Single replacements in a nanobody directed at a FeoA-like protein

The target was a ferrous iron transporter FeoA-like domain-containing protein from unclassified Acidobacteriota, modelled with this sequence: MEPQPDENRQGSEAGIRLVQLGRGDRGRMAAAELERDECQLLHALGLTDRCLLKVCKQGDPCIVQVRATRIGISQRLAERILVVPAESE

The starting binder was a 120-residue nanobody: QVQLQESGGGLVQAGGSLRLSCAASGRISSNPNFAWFRQTPGKEREFVAAISSRGGLTLYADSVKGRLTISRGNAKNTVSLQMNVLKPDDTAVYYCAAIQDVRGRIHDYWGQGTQVTVSS

Predicted complex (target, then binder):
Amino acid sequence: MEPQPDENRQGSEAGIRLVQLGRGDRGRMAAAELERDECQLLHALGLTDRCLLKVCKQGDPCIVQVRATRIGISQRLAERILVVPAESE
Amino acid sequence: QVQLQESGGGLVQAGGSLRLSCAASGRISSNPNFAWFRQTPGKEREFVAAISSRGGLTLYADSVKGRLTISRGNAKNTVSLQMNVLKPDDTAVYYCAAIQDVRGRIHDYWGQGTQVTVSS
């Protein structure tokens, strides 16, 4: 529950780096510090805003599950992707 | 109006290598994002690899990491998929896809596919 309405973003819900999630953790994609063409590619592959990611394995690469697909994400990329830790849904 | 042509498929022995290429032609902006997918009979089309238009981002399915390499070709609007240490499980039709922004809208275009068969 948020203490005030339009702050919408409290510190605990501010994005953290994908590399900071642990194995088994889930997060919703919030932002990426990437070039425009890179963001467009992620979006075309279904890695859109609020997309649920589950970390299967941290490291280089970081293995994430997006729906039915496991994708290897380099540590460099995982450091530039921001997620909000999330529950299912 | 936008056509993608894959090439380089064929029959190869396990442990071998192939290099797939894809060229996009028609009314396509310079250097679209590219992706490769593959499909075996009876299964859904599976993501394989992708590369951004400027080459700064590459992504791979976990199943192919370390064995397949996507890169942009020397010619404009081309992409390659270098496939090393091939396994029978890599047998599939490989499809090239191009993704581009046209007047603020994202469009994706697909090739007809090229068969890769890996014998044991």
């Amino acid at each position: 529950m948020e203490p005030q309405p339009d702050e919408n973003r409290q510190g605990s819900e501010a994005g953290i780096r994908l590399v900071q999630l642990g194995r088994g953790d889930r997060g919703r994609m919030a932002a990426a510090e990437l070039e425009r063409d890179e963001c467009q590619l992620l979006h075309a592959l279904g890695l859109t805003d609020r997309c649920l990611l589950k970390v299967c394995k941290q490291g280089d690469p970081c293995i994430v599950q997006v729906r039915a697909t496991r994708i290897g994400i380099s540590q460099r990329l995982a450091e530039r992707i921001l997620v909000v830790p999330a529950e299912s849904e | 109006q936008v056509q993608l042509q894959e090439s380089g498929g064929g029959l190869v022995q396990a442990g071998g290598s192939l290099r797939l290429s894809c060229a996009a032609s028609g009314r396509i902006s310079s250097n679209p994002n590219f992706a490769w997918f593959r499909q075996t009979p009876g299964k859904e089309r599976e993501f394989v690899a992708a590369i951004s238009s400027r080459g700064g981002l590459t992504l791979y399915a976990d199943s192919v990491k370390g064995r397949l390499t996507i890169s942009r070709g020397n010619a404009k609007n081309t992409v390659s998929l270098q496939m090393n240490v091939l396994k029978p499980d890599d047998t599939a039709v490989y499809y090239c896809a191009a993704i581009q922004d046209v007047r603020g809208r994202i469009h994706d275009y697909w090739g007809q596919g090229t068969q890769v068969t890996v014998s044991s």

The site comprised a helical stretch of the target from D37 to L45, a further helical residue at L77, strand residues I63 and T69 to I73, and nearby loops. Residues were numbered sequentially along each chain, without an antibody numbering scheme. All structures, and all gains, losses and neutral effects, were computational estimates rather than measurements. Each trial made one replacement in the template, meaning the best binder up to that point.

Trial 1 changed G to A at position 55 in CDR2, where the glycine had no steady target contact. For this variant, predicted affinity declined sharply, and no reliable complex was obtained. Contacts did not explain the loss, but the loop may need a backbone conformation that glycine adopts most easily.

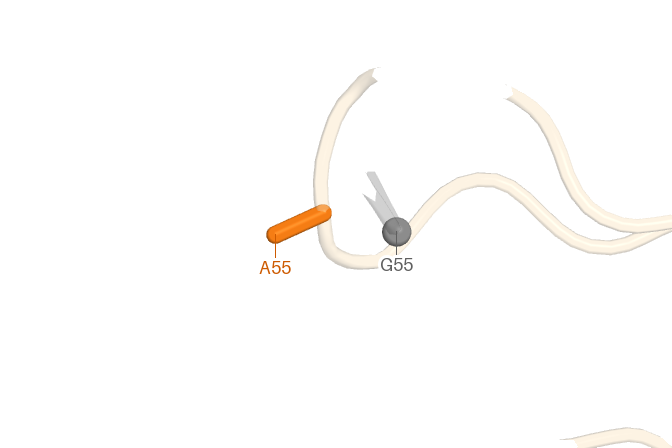
G to A at position 55, overlaid on the template's pose with the old residue gray and the new one orange; target residues, blue in these close-ups, are too distant to appear. Throughout, dashed lines are the polar contacts of just the one model drawn; the discussion ignores those that don't recur across predictions.

Trial 2 changed I to V at position 99 in CDR3, where the isoleucine rested against target A44. With valine, the binder was expected to bind less avidly, and its placement became uncertain. Being one carbon shorter, valine may have left a gap against the helix.

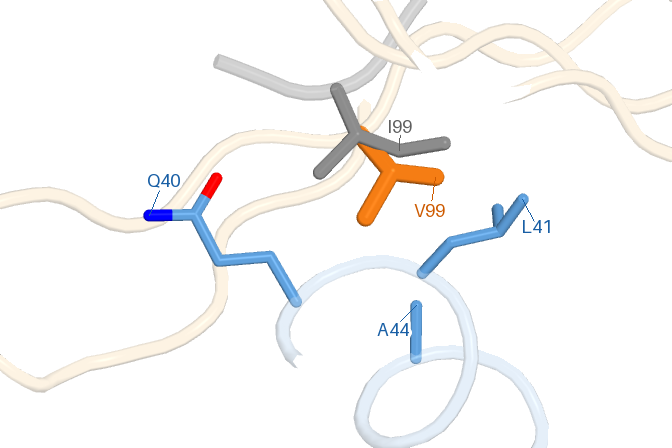
I to V at position 99, with target Q40, L41 and A44.

Trial 3 returned to the non-contacting glycine, changing G to Q at position 55. The predicted effect was detrimental, though less so than with alanine, and again no dependable pose emerged. Since the larger side chain cost less, the loss of glycine's backbone freedom seemed a likelier cause than bulk.

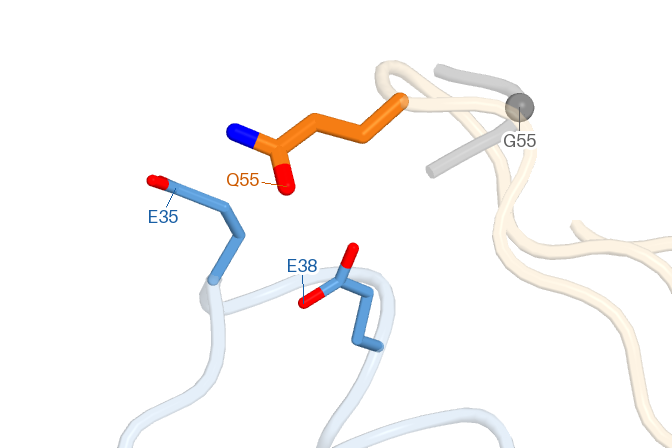
G to Q at position 55, overlaid on the template's pose, with target E35 and E38.

Trial 4 changed D to F at position 101 in CDR3, where the aspartate hydrogen-bonded to target Q40. The replacement produced tighter predicted binding, and the variant became the template. F101 lay against target Q40, H43 and A44, while binder I106 shifted its contact from Q40 to H43 and A44. Covering this helix face with an uncharged side chain apparently outweighed the lost hydrogen bond.

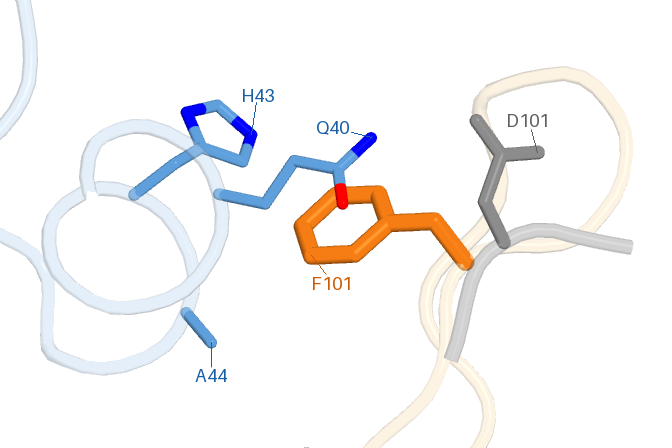
D to F at position 101, with target Q40, H43 and A44.

Trial 5 changed I to Y at position 51 in CDR2, where the isoleucine only grazed target L41. The computed verdict was a large loss, with no credible binding pose. This position commonly points into the nanobody's own core, where a tyrosine could have distorted the base of CDR2.

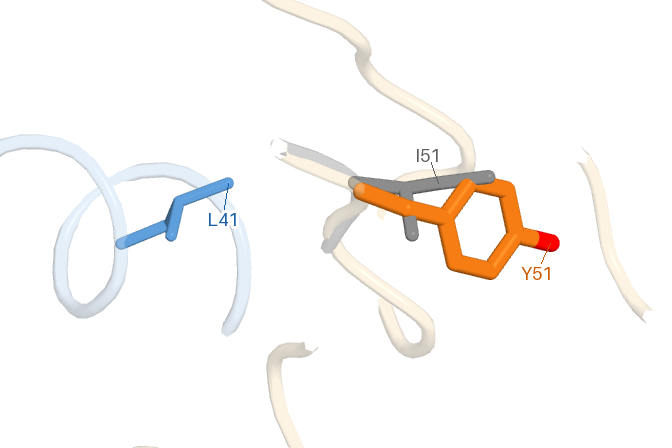
I to Y at position 51, overlaid on the template's pose, with target L41.

Trial 6 changed L to M at position 57 in CDR2, where the leucine nestled against target E38, L42 and L77. Following the replacement, the modelled complex showed severely impaired binding and no well-defined arrangement. Methionine is also hydrophobic, so the patch may have required leucine's compact, branched shape.

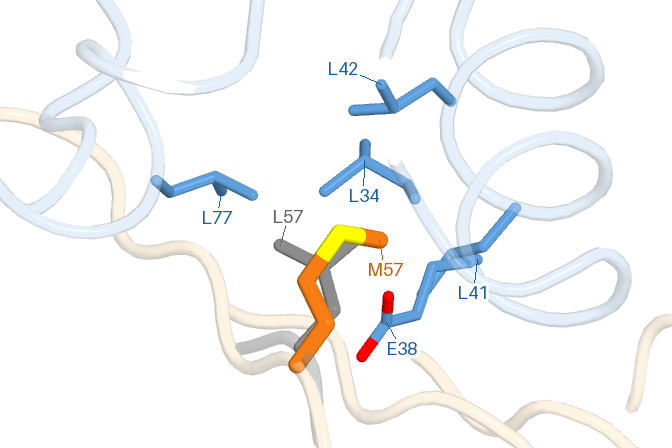
L to M at position 57, with target L34, E38, L41, L42 and L77.

Trial 7 changed D to R at position 108 in CDR3, where the aspartate had no persistent target contact. Predicted affinity improved, and R108 joined F101 in the template. The arginine hydrogen-bonded to the backbone of target A44. Its reach and positive charge probably suited this end of the helix, where backbone carbonyls tend to be exposed and an aspartate has no hydrogen to donate.

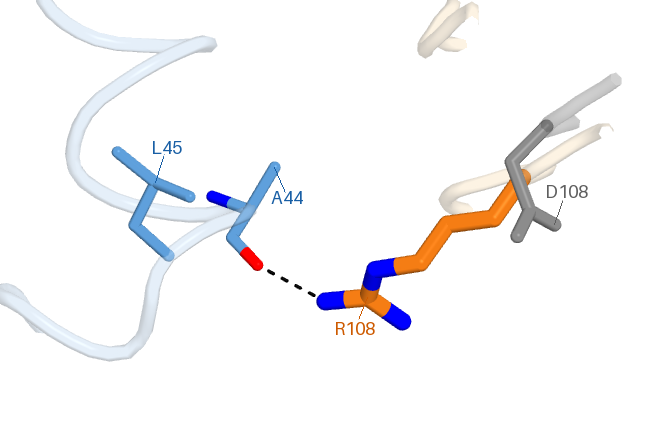
D to R at position 108, with target A44 and L45.

Trial 8 changed L to F at position 57, again replacing the side chain that met target E38, L42 and L77. With phenylalanine, the binder was expected to bind far less avidly, and it could not be placed reliably. A rigid ring was presumably too large or too flat for the space.

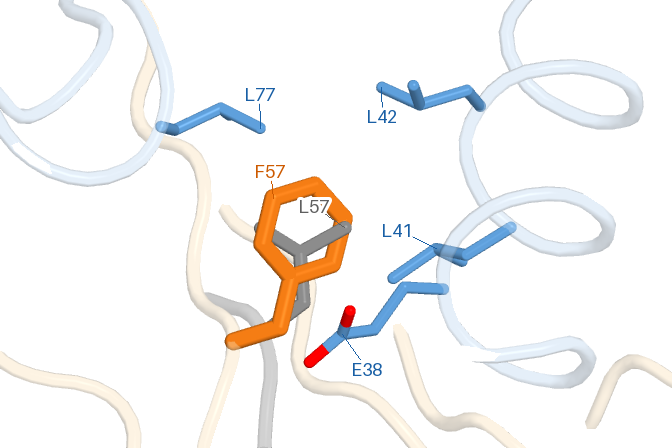
L to F at position 57, with target E38, L41, L42 and L77.

Trial 9 changed N to W at position 33 in CDR1, where the asparagine leaned on target L41. The predicted effect was strongly detrimental, leaving no trustworthy model of the complex. The large double ring may have crowded the target helix.

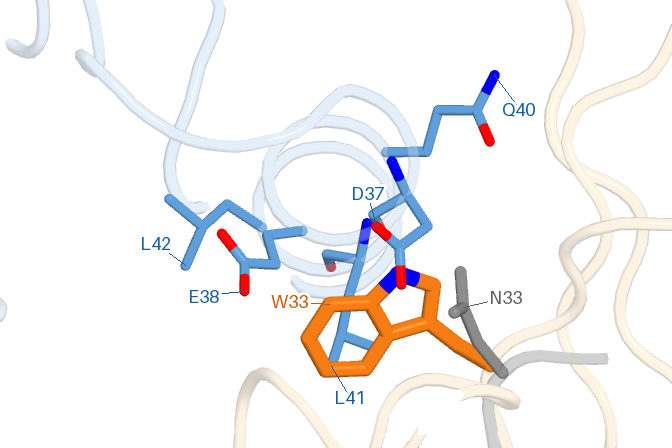
N to W at position 33, overlaid on the template's pose, with target D37, E38, Q40, L41 and L42.

Trial 10 changed F to Q at position 101, where the ring contacted target Q40 and H43 in the current template. Predicted binding was essentially unaltered, and F101 was kept. Q101 both touched and hydrogen-bonded to target Q40, and binder N33 gained a hydrogen bond to the backbone of target D37. An aromatic ring thus appeared dispensable. Phenylalanine and glutamine may share the advantage of being uncharged and longer than aspartate.

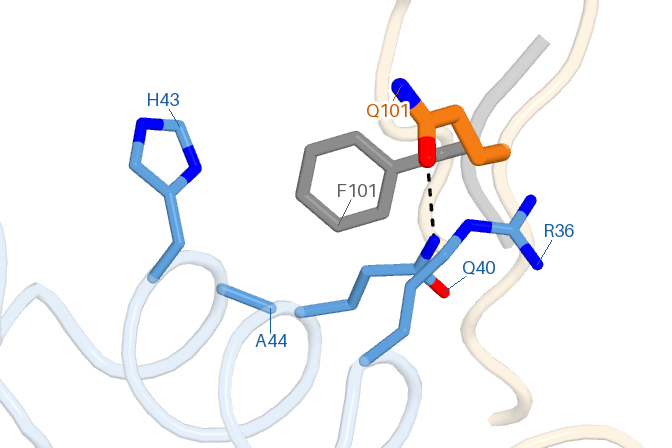
F to Q at position 101, with target R36, Q40, H43 and A44.

Trial 11 changed L to N at position 57, the binder's contact with target E38, L42 and L77. The computed verdict was a heavy loss, and the binding geometry was unresolved. Asparagine roughly resembles leucine in shape, but its polar amide was probably a poor partner for the target's leucines.

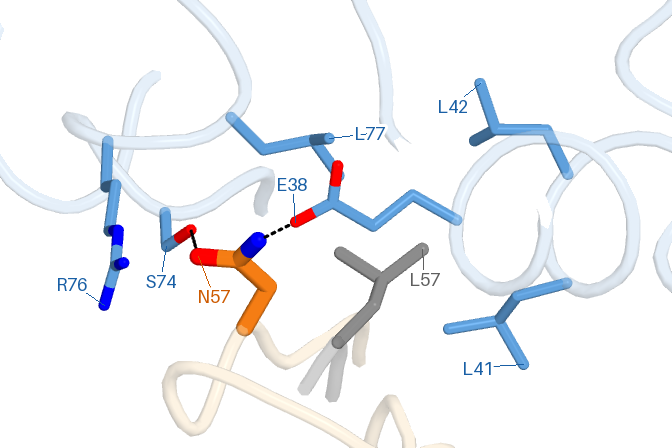
L to N at position 57, with target E38, L41, L42, S74, R76 and L77.

Trial 12 changed L to I at position 57, facing the same three target residues. Following this replacement, the modelled complex showed impaired binding, though less severely than with the other replacements there. I57 kept all three contacts and added target L41, and binder N33 gained a hydrogen bond to the target D37 backbone. However, binder S52 lost its hydrogen bond to D37, and binder F47 lost contact with target T69. Moving the branch point toward the backbone may have shifted the binder's seating.

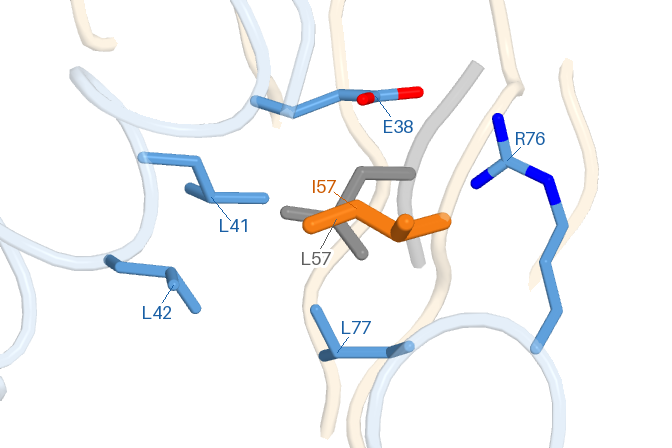
L to I at position 57, with target E38, L41, L42, R76 and L77.

Trial 13 changed A to Y at position 50 in CDR2, where the alanine's methyl group met target L41. Predicted affinity fell steeply, and no convincing pose was found. The small residue probably left room for L41 that tyrosine would have filled.

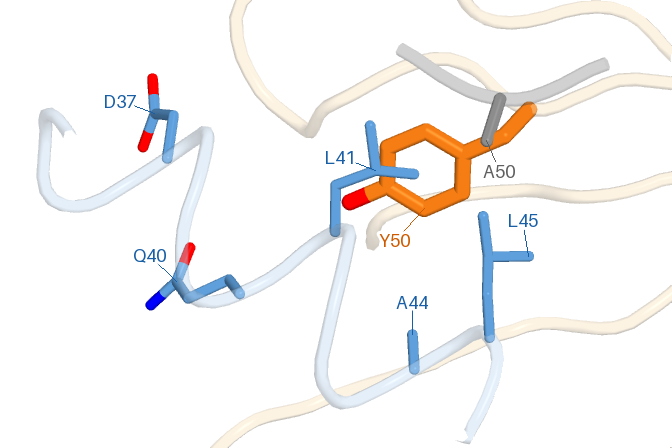
A to Y at position 50, with target D37, Q40, L41, A44 and L45.

Trial 14 changed N to H at position 33, next to target L41. With histidine, the binder was expected to bind more avidly, and H33 was carried forward. It contacted target D37, Q40 and L41 and hydrogen-bonded to Q40. Binder S52 and L57 also gained contact with L41, and F101 with target A44. A small polar ring seemed to fill a space that tryptophan had overfilled.

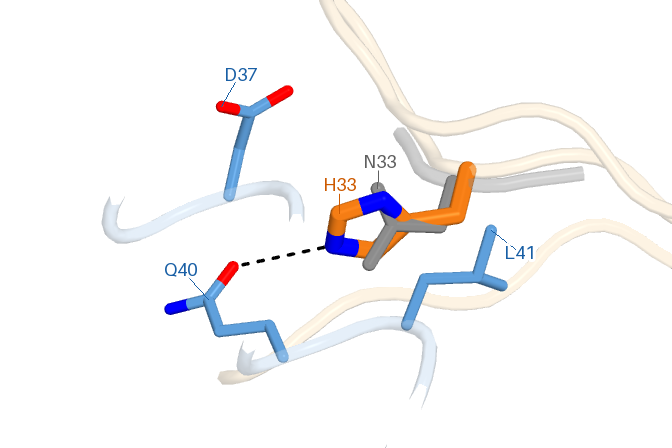
N to H at position 33, with target D37, Q40 and L41.

Trial 15 changed G to S at position 56 in CDR2, where the glycine only brushed target E38. No appreciable effect on affinity was predicted, and the template was retained. S56 hydrogen-bonded to E38, but such a bond may gain little when it merely displaces water.

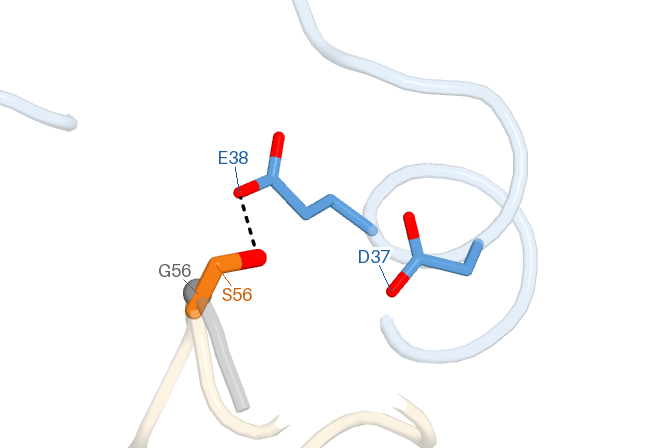
G to S at position 56, with target D37 and E38.

Trial 16 changed I to L at position 51, in marginal contact with target L41. The replacement left predicted binding about the same and was not adopted. L51 made equally little contact, suggesting that a similarly sized aliphatic residue could preserve the local structure where tyrosine could not.

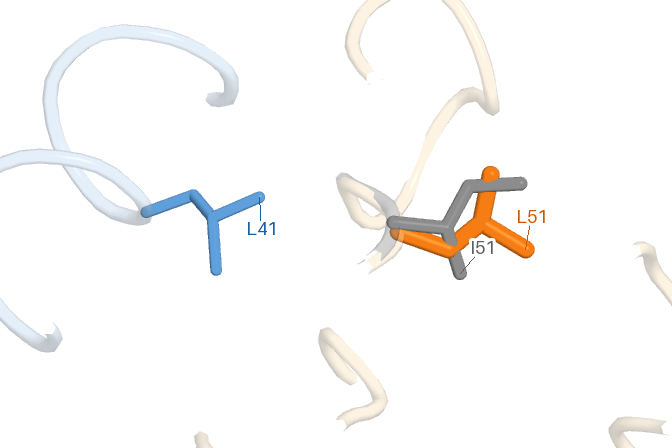
I to L at position 51, with target L41.

The best design overall carried H33, F101 and R108. It had a confidently modelled interface and was predicted to bind far better than the starting nanobody. Its sequence was: QVQLQESGGGLVQAGGSLRLSCAASGRISSNPHFAWFRQTPGKEREFVAAISSRGGLTLYADSVKGRLTISRGNAKNTVSLQMNVLKPDDTAVYYCAAIQFVRGRIHRYWGQGTQVTVSS

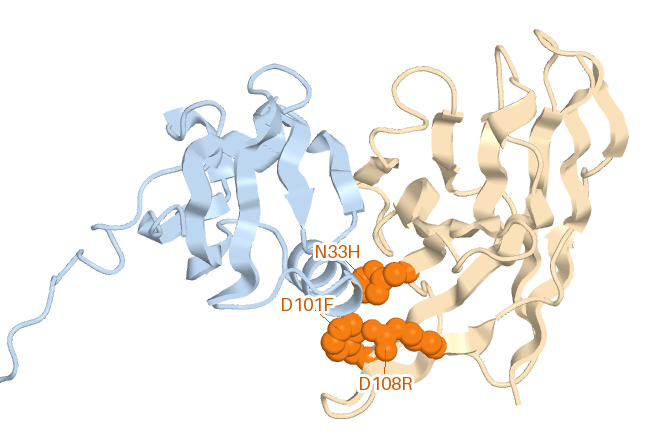
The final complex, with the target pale blue, the binder pale orange and the side chains that differ from the start as orange spheres.

In this model, binder S52, S53 and R54 hydrogen-bonded to target D37, and R54 formed salt bridges with E35 and D37. Binder F47 and L59 touched target L45 and I71, respectively, while Y60 and D62 made backbone hydrogen bonds with target G72 and R70. None of these binder positions was varied, so their preferences remained untested.

Overall, the predictions favored a close fit around target L41, with leucine at binder position 57, a small residue at 50 and histidine at 33. Along target Q40, H43 and A44, they favored isoleucine over valine at binder position 99, uncharged phenylalanine or glutamine at 101, and arginine at 108 to reach the backbone. They disfavored tryptophan at 33, tyrosine at 50 or 51, aspartate at 101 or 108, and every tested departure from binder G55 or L57, even the conservative ones.